# Changing a nanobody against UPF0250 protein SAMN02745752_02316

The target is UPF0250 protein SAMN02745752_02316 from Gammaproteobacteria.

Target sequence: MQKPEANKQADQQNQSAATATSCAAENPPRIEFPCEYPIKVMGAAAPDFKACILDVLVQAETEYLHETVTVVDSKNGRFQSVRITIQAQSADHLSQLHEALRATGRVQMVL

Starting nanobody, numbered sequentially: DVQLQASGGGSVQAGGSLRLSCVASQNIFSGSLMGWYRQVPGSQRERVALIHDDEIILAGSVEGRFTISRDNAKNSIYLQMNNLKPEDSAVYYCRAASGRSYWGQGTQVTVSS

A model of the two together, with the target as the first chain:
């Protein structure tokens, strides 16, 4: 299954740039939430790695698009990459999800 | 709306076996994380066994004794519980989730020494 083109991402900066006014370091231009947000989670290969990542998403009440879940093994089979498009609700939601993924001790990188 | 019905609980002596079933009213489908949780009064539900496609997670306390399986044609998941211990006594709930969670009503398992 091909991943979708990133046309939805174009709305985030360009629509709000014209009149943005910052008051004392408040609210710079940001990604518009909620949005479909692709993530890539990498870690040591294991028979349950994808299930572990999905469990973190579910515990964090993070919806994901079922058809976007893909797993790719590294050339030597030591690592796996799980790609998932999630419904991100806010920057705090993404930050908390990144923390939860790393807290498993099984995640090397989240992109 | 999706309904989950858990069944198969009961009373057994330590060392015994039970098989739990969870049937979904609709095809709860490719992409869902399904599994079993258990709860004793006054505690939070704890994960027992999860399944997504062919990937399985078992709680350490049940590894080697419990087996989770899925039958997609019957919209069902199962928990085979062997060598039961009094510590396994709880209400067991099935769950299907992809962000939003659907829970079964639970089935009581009581293991006497």
């Amino acid at each position: 299954m091909q991943k979708p083109e990133a046309n939805k991402q174009a709305d985030q900066q360009n629509q709000s740039a014209a009149t943005a006014t910052s008051c004392a370091a408040e609210n710079p231009p940001r990604i518009e939430f909620p949005c479909e947000y692709p993530i890539k989670v990498m870690g040591a290969a294991a028979p349950d790695f994808k299930a572990c990542i999905l469990d973190v998403l579910v515990q964090a009440e993070t919806e994901y698009l079922h058809e976007t879940v893909t797993v790719v093994d590294s050339k030597n089979g030591r690592f796996q990459s799980v790609r998932i498009t999630i419904q991100a609700q806010s920057a705090d939601h993404l930050s908390q999800l990144h923390e939860a993924l790393r807290a498993t001790g099984r995640v090397q990188m989240v992109l | 709306d999706v309904q989950l019905q858990a069944s198969g609980g009961g009373s057994v002596q330590a060392g015994g076996s039970l098989r739990l079933s969870c049937v979904a009213s609709q095809n709860i489908f490719s992409g869902s994380l399904m599994g079993w949780y258990r709860q004793v009064p006054g505690s939070q539900r704890e994960r027992v066994a999860l399944i997504h496609d062919d990937e399985i997670i078992l709680a350490g306390s049940v590894e080697g004794r419990f087996t989770i399986s899925r039958d997609n044609a019957k919209n069902s998941i199962y928990l085979q519980m062997n060598n039961l211990k009094p510590e396994d006594s709880a209400v067991y709930y099935c769950r299907a989730a992809s962000g939003r969670s659907y829970w079964g009503q639970g089935t009581q398992v009581t293991v006497s020494s």

All structures and binding outcomes described here are computed predictions, not measurements.

1. The binder changes are serine 30 to leucine, glycine 31 to asparagine and histidine 52 to aspartate. Ser30 grazes target His66, the Gly31 backbone hydrogen-bonds to target Tyr64, and His52 lies against target Lys50 and Leu54, hydrogen-bonding to the lysine. The modelled interaction gets much weaker, with no reliable pose. Losing the histidine ring's packing may contribute. The starting design remains the template, the best design so far.

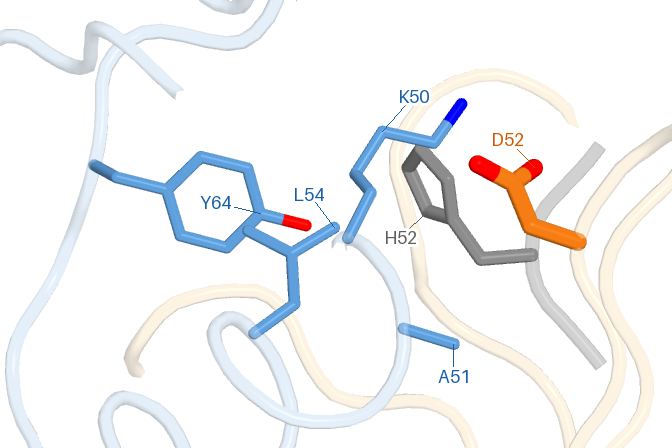
Histidine 52 to aspartate, overlaid on the template's pose near target Lys50 and Leu54, with the old side chain gray, the new orange and target residues blue. The close-ups each come from a single predicted structure, whose polar contacts are dashed; the text follows the consensus of the predictions, so the two can differ.

2. This variant changes glycine 31 to lysine, serine 32 to alanine and glutamate 55 to valine. Gly31 bonds to target Tyr64, which Ser32 brushes; Glu55 meets target Pro47, Asp48 and Lys50 and hydrogen-bonds to the backbone of target Lys50 and Ala51. The predicted effect is negative. Val55 still covers target Pro47 and Asp48, but binder positions 31, 52 and 55 lose hydrogen bonds, perhaps outweighing a new one from Gly99 to target Tyr64.

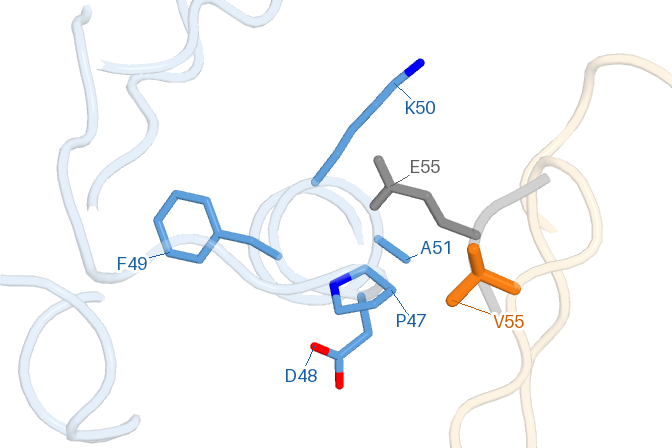
Glutamate 55 to valine, beside target Pro47, Asp48 and Lys50.

3. Next come glycine 31 to aspartate, glycine 99 to phenylalanine and arginine 100 to lysine. Gly31 bonds to target Tyr64, while the other two, in CDR3, skim target Glu63. The combination is predicted to be very damaging, and the binder cannot be placed with confidence. One or both glycine sites may not accommodate the new side chains.

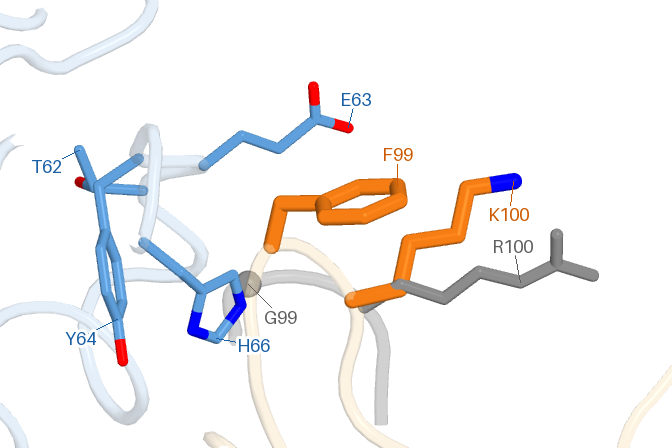
Glycine 99 to phenylalanine and arginine 100 to lysine, near target Glu63 and Tyr64.

4. The changes are serine 30 to tyrosine, alanine 97 to methionine and glycine 99 to threonine. Ala97 rests on target Val58, while Ser30 and Gly99 graze target His66 and Glu63, respectively. The variant is expected to reduce affinity greatly. No dependable pose emerges; all three residues grow, so crowding is plausible.

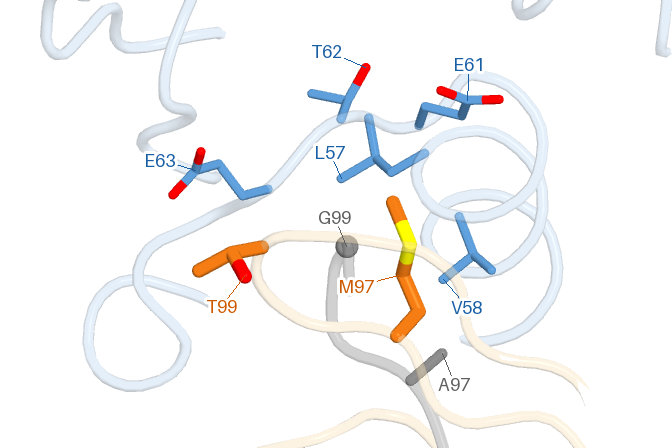
Alanine 97 to methionine and glycine 99 to threonine, near target Val58 and Glu63.

5. This variant takes serine 32 to arginine, leucine 50 to proline and arginine 100 to asparagine. Leu50 sits against target Asp55, while Ser32 and Arg100 brush target Tyr64 and Glu63, respectively. The modelled interaction gets weaker. The contacts do not explain this: they persist, and binder Tyr37 gains a hydrogen bond to target Asp55. Proline may strain the binder's backbone.

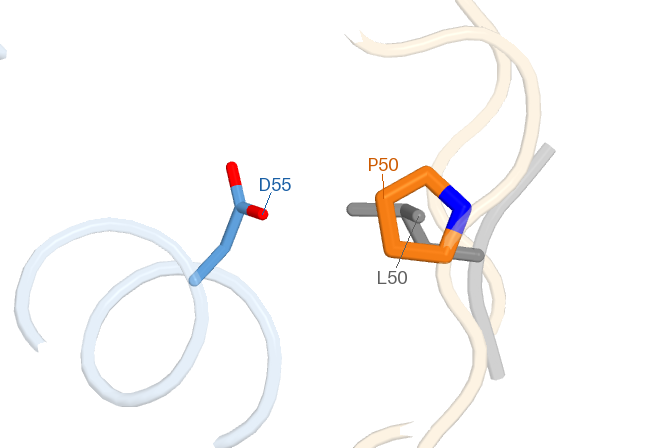
Leucine 50 to proline, beside target Asp55.

6. Here the changes are glutamate 55 to glycine, serine 98 to isoleucine and arginine 100 to tyrosine. Glu55 engages the target patch from Pro47 to Ala51, Ser98 lies against target Tyr64 and pairs with its backbone, and Arg100 grazes target Glu63. The predicted effect is strongly negative, leaving the pose uncertain. Glycine has no side chain to cover that patch, which may be part of the cost.

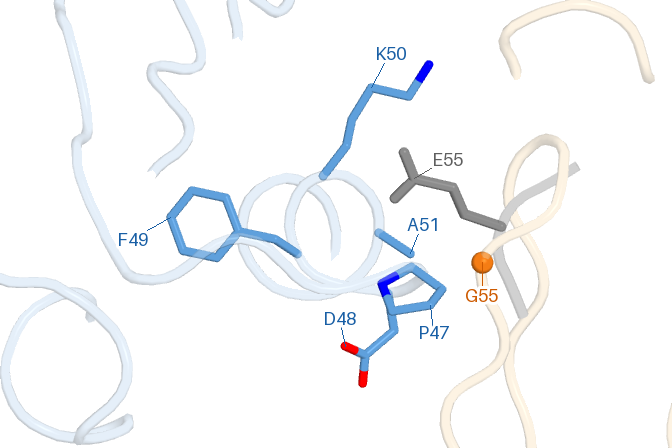
Glutamate 55 to glycine, beside target Pro47, Asp48 and Lys50.

7. The same residues, with the same contacts, change differently: glutamate 55 to valine, serine 98 to leucine and arginine 100 to lysine. This is predicted to stabilize the complex, and the variant becomes the template. Val55 meets target Asp48 and Ala51, Leu98 reaches target His66, and Lys100 lies along target Glu63. Gly99 takes over the backbone pairing with target Tyr64. Since Val55 also appears in variant 2, the gain may owe more to the new CDR3 packing.

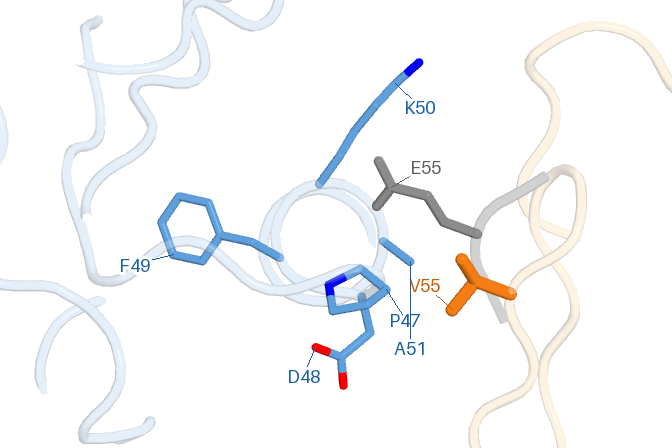
Glutamate 55 to valine, beside target Asp48 and Ala51.

8. This variant combines leucine 33 to phenylalanine, leucine 50 to phenylalanine and leucine 98 to tryptophan. Leu33 contacts target Leu54, Asp55 and Val58, Leu50 shares target Asp55, and Leu98 meets target His66. The modelled interaction gets far weaker, with no trustworthy pose. Three aromatic side chains together may be too bulky against the target's helices.

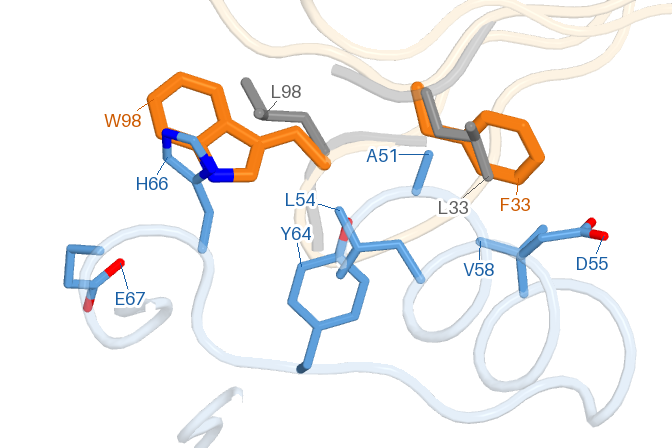
Leucine 33 to phenylalanine and leucine 98 to tryptophan, overlaid on the template's pose near target Leu54 and His66.

9. Next are glycine 31 to asparagine, histidine 52 to arginine and lysine 100 to leucine. Gly31 now has no lasting contact, His52 rests on target Lys50, Ala51 and Leu54, and Lys100 on target Glu63. The variant is predicted to destabilize the complex severely, and its placement is unresolved. Charge may matter: arginine could repel target Lys50, while leucine removes a positive charge beside target Glu63.

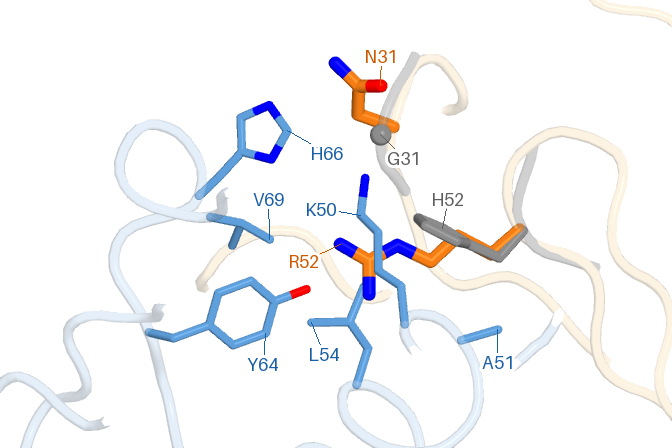
Histidine 52 to arginine and glycine 31 to asparagine, overlaid on the template's pose near target Lys50 and Tyr64.

10. The changes are glycine 31 to leucine, aspartate 53 to glutamate and arginine 95 to leucine. Gly31 lacks a steady partner, Asp53 now only grazes target Lys50, and Arg95 lies against target Val58, hydrogen-bonding to its backbone. The variant is expected to enhance affinity and becomes the template. Leu31 reaches target His66, Glu53 forms a salt bridge with target Lys50, and Leu95 and Trp103 cover target Val58, although Leu33 and Ala97 each lose some packing. A longer acid and a nonpolar partner for the valine could both help.

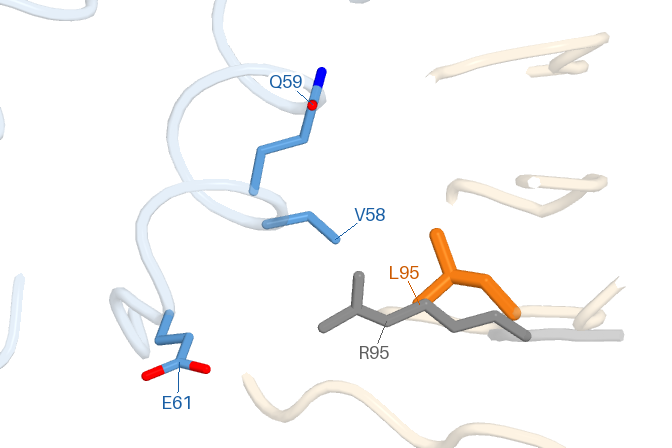
Arginine 95 to leucine, beside target Val58 and Gln59.

11. This variant changes valine 55 to phenylalanine, leucine 98 to arginine and glycine 99 to leucine. Val55 covers target Pro47 and Asp48, Leu98 meets target His66, and Gly99 hydrogen-bonds to target Tyr64. The set is predicted to be highly damaging and yields no credible pose. Glycine permits backbone shapes that other residues resist, so replacing it may disrupt the pairing.

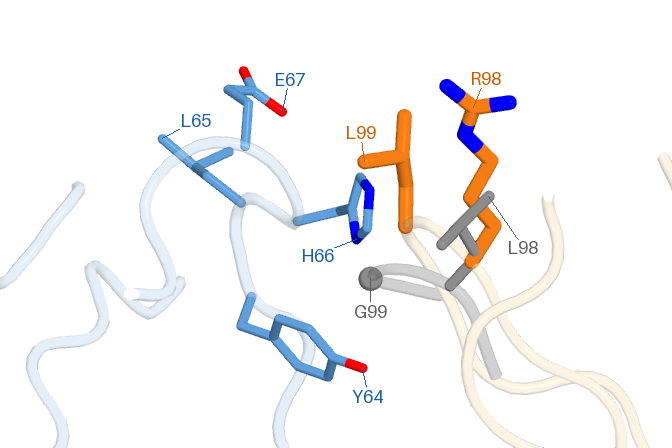
Glycine 99 to leucine and leucine 98 to arginine, overlaid on the template's pose near target Tyr64 and His66.

12. Leucine 31 to glycine and leucine 95 to arginine accompany alanine 97 to glutamine. Leu31 contacts target His66, Leu95 contacts target Val58, and Ala97 skims target Val58 and Tyr64. The modelled interaction gets much weaker. Gly31 loses its target contact, while Arg95 stays on target Val58 and Gln97 presses against target Val58 and Tyr64. Polar side chains may suit this largely nonpolar surface less well, even when they touch it.

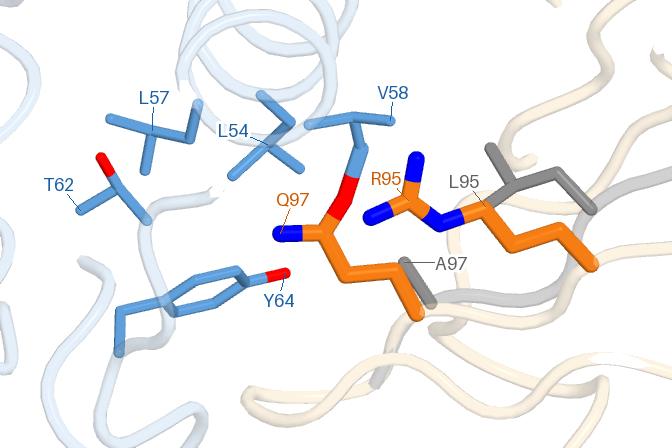
Alanine 97 to glutamine and leucine 95 to arginine, near target Val58 and Tyr64.

13. Here the changes are leucine 33 to phenylalanine, glutamate 53 to asparagine and serine 101 to asparagine. Leu33 rests on target Leu54, Glu53 pairs with target Lys50, and Ser101 brushes target Val58. The predicted effect is strongly negative. Phe33 spreads across target Ala51, Leu54, Asp55 and Val58, and Asn101 also meets that valine, but Asn53 has no steady partner. The lost salt bridge, or crowding by the ring, may outweigh the added packing.

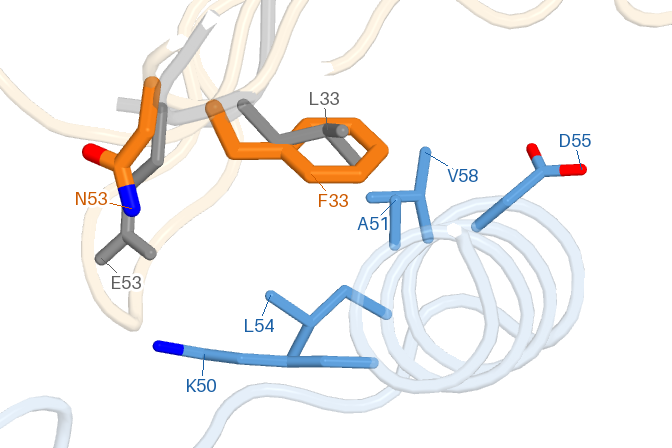
Leucine 33 to phenylalanine and glutamate 53 to asparagine, near target Lys50 and Leu54.

14. This variant changes phenylalanine 29 to leucine, serine 30 to proline and methionine 34 to valine, all CDR1 residues without lasting target contact. It is predicted to be advantageous and becomes the template. The new residues make no steady contact either, so contacts do not explain the gain. An effect on the loop's shape or rigidity is possible.

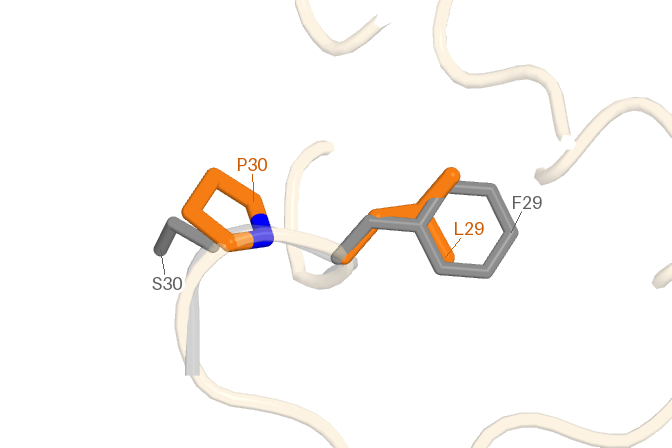
Phenylalanine 29 to leucine and serine 30 to proline, with no target residue near enough to draw.

15. Next come leucine 33 to isoleucine, leucine 98 to asparagine and glycine 99 to leucine. The old residues engage target Leu54, His66 and the Tyr64 backbone, respectively. The variant is expected to reduce affinity sharply, and no reliable pose emerges. Losing Gly99 is again a suspect, though either leucine change could contribute.

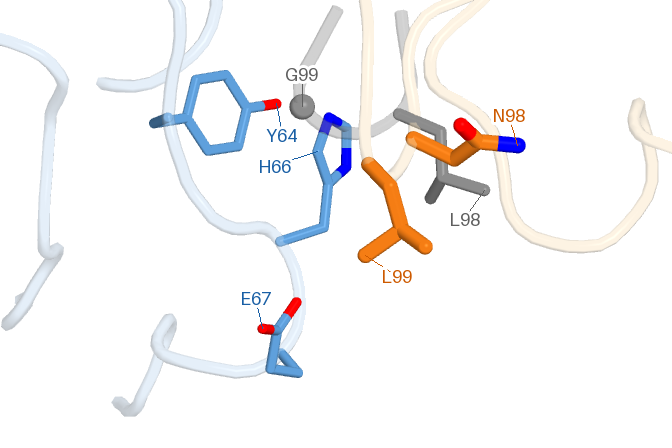
Glycine 99 to leucine and leucine 98 to asparagine, near target Tyr64 and His66.

16. The changes are glutamate 53 to aspartate, valine 55 to glutamate and leucine 98 to threonine. Glu53 pairs with target Lys50, Val55 covers target Pro47 and Asp48, and Leu98 meets target His66. The modelled interaction gets far weaker. Glu55 takes over the salt bridge as Asp53 falls short, and Thr98 hydrogen-bonds to target His66. These and other new polar contacts apparently do not make up for the lost nonpolar packing.

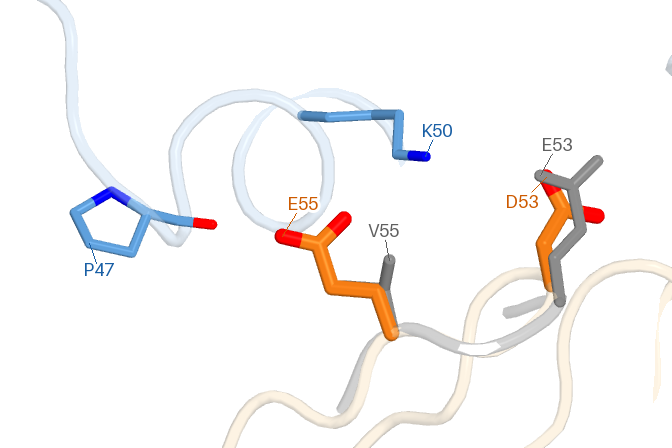
Valine 55 to glutamate and glutamate 53 to aspartate, near target Pro47 and Lys50, with the template overlaid on the new pose.

17. This variant combines valine 55 to leucine, leucine 95 to isoleucine and glycine 99 to tyrosine. Val55 lies on target Pro47 and Asp48, Leu95 on target Val58, and Gly99 pairs with target Tyr64. It is predicted to destabilize the complex greatly, leaving the binder without a convincing placement. The first two changes are conservative, making the glycine replacement the likeliest cause.

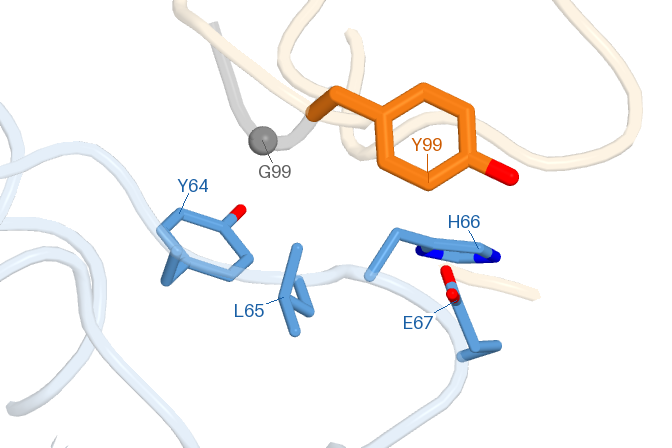
Glycine 99 to tyrosine, near target Tyr64 and His66.

The best design carries the changes from variants 7, 10 and 14. Its interface is confidently predicted, and its modelled interaction is much stronger than the starting design's.

Final sequence: DVQLQASGGGSVQAGGSLRLSCVASQNILPLSLVGWYRQVPGSQRERVALIHEDVIILAGSVEGRFTISRDNAKNSIYLQMNNLKPEDSAVYYCLAALGKSYWGQGTQVTVSS

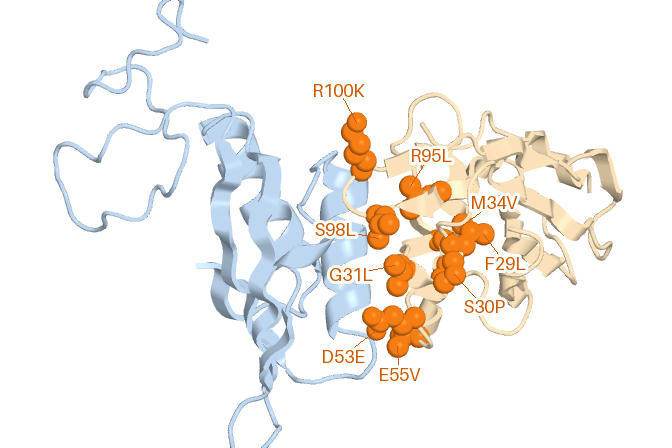
The final complex, with the target pale blue, the binder pale orange and side chains that differ from the start as orange spheres.

The predictions favor medium-sized nonpolar side chains along the target's helix and the loop before it. Binder Leu33 and the His52 ring sit on target Leu54, Leu50 on target Asp55, and Leu95, alongside Trp103, on target Val58. Val55 and Ile57 together cover target Pro47, Asp48, Ala51 and Cys52. Polar partners complete this face: Glu53 reaches target Lys50, while framework Arg47 and Tyr37 give target Asp55 a salt bridge and a hydrogen bond.

In CDR3, they favor leucine at 98 against target His66, glycine at 99 for backbone pairing with target Tyr64, and lysine at 100 beside target Glu63. They disfavor variants that replace Gly99 or His52, enlarge Ala97, shorten or neutralize Glu53, or put aromatic bulk at binder positions 33, 50, 55 or 98. Because every variant combines several changes, these preferences for individual positions remain inferences.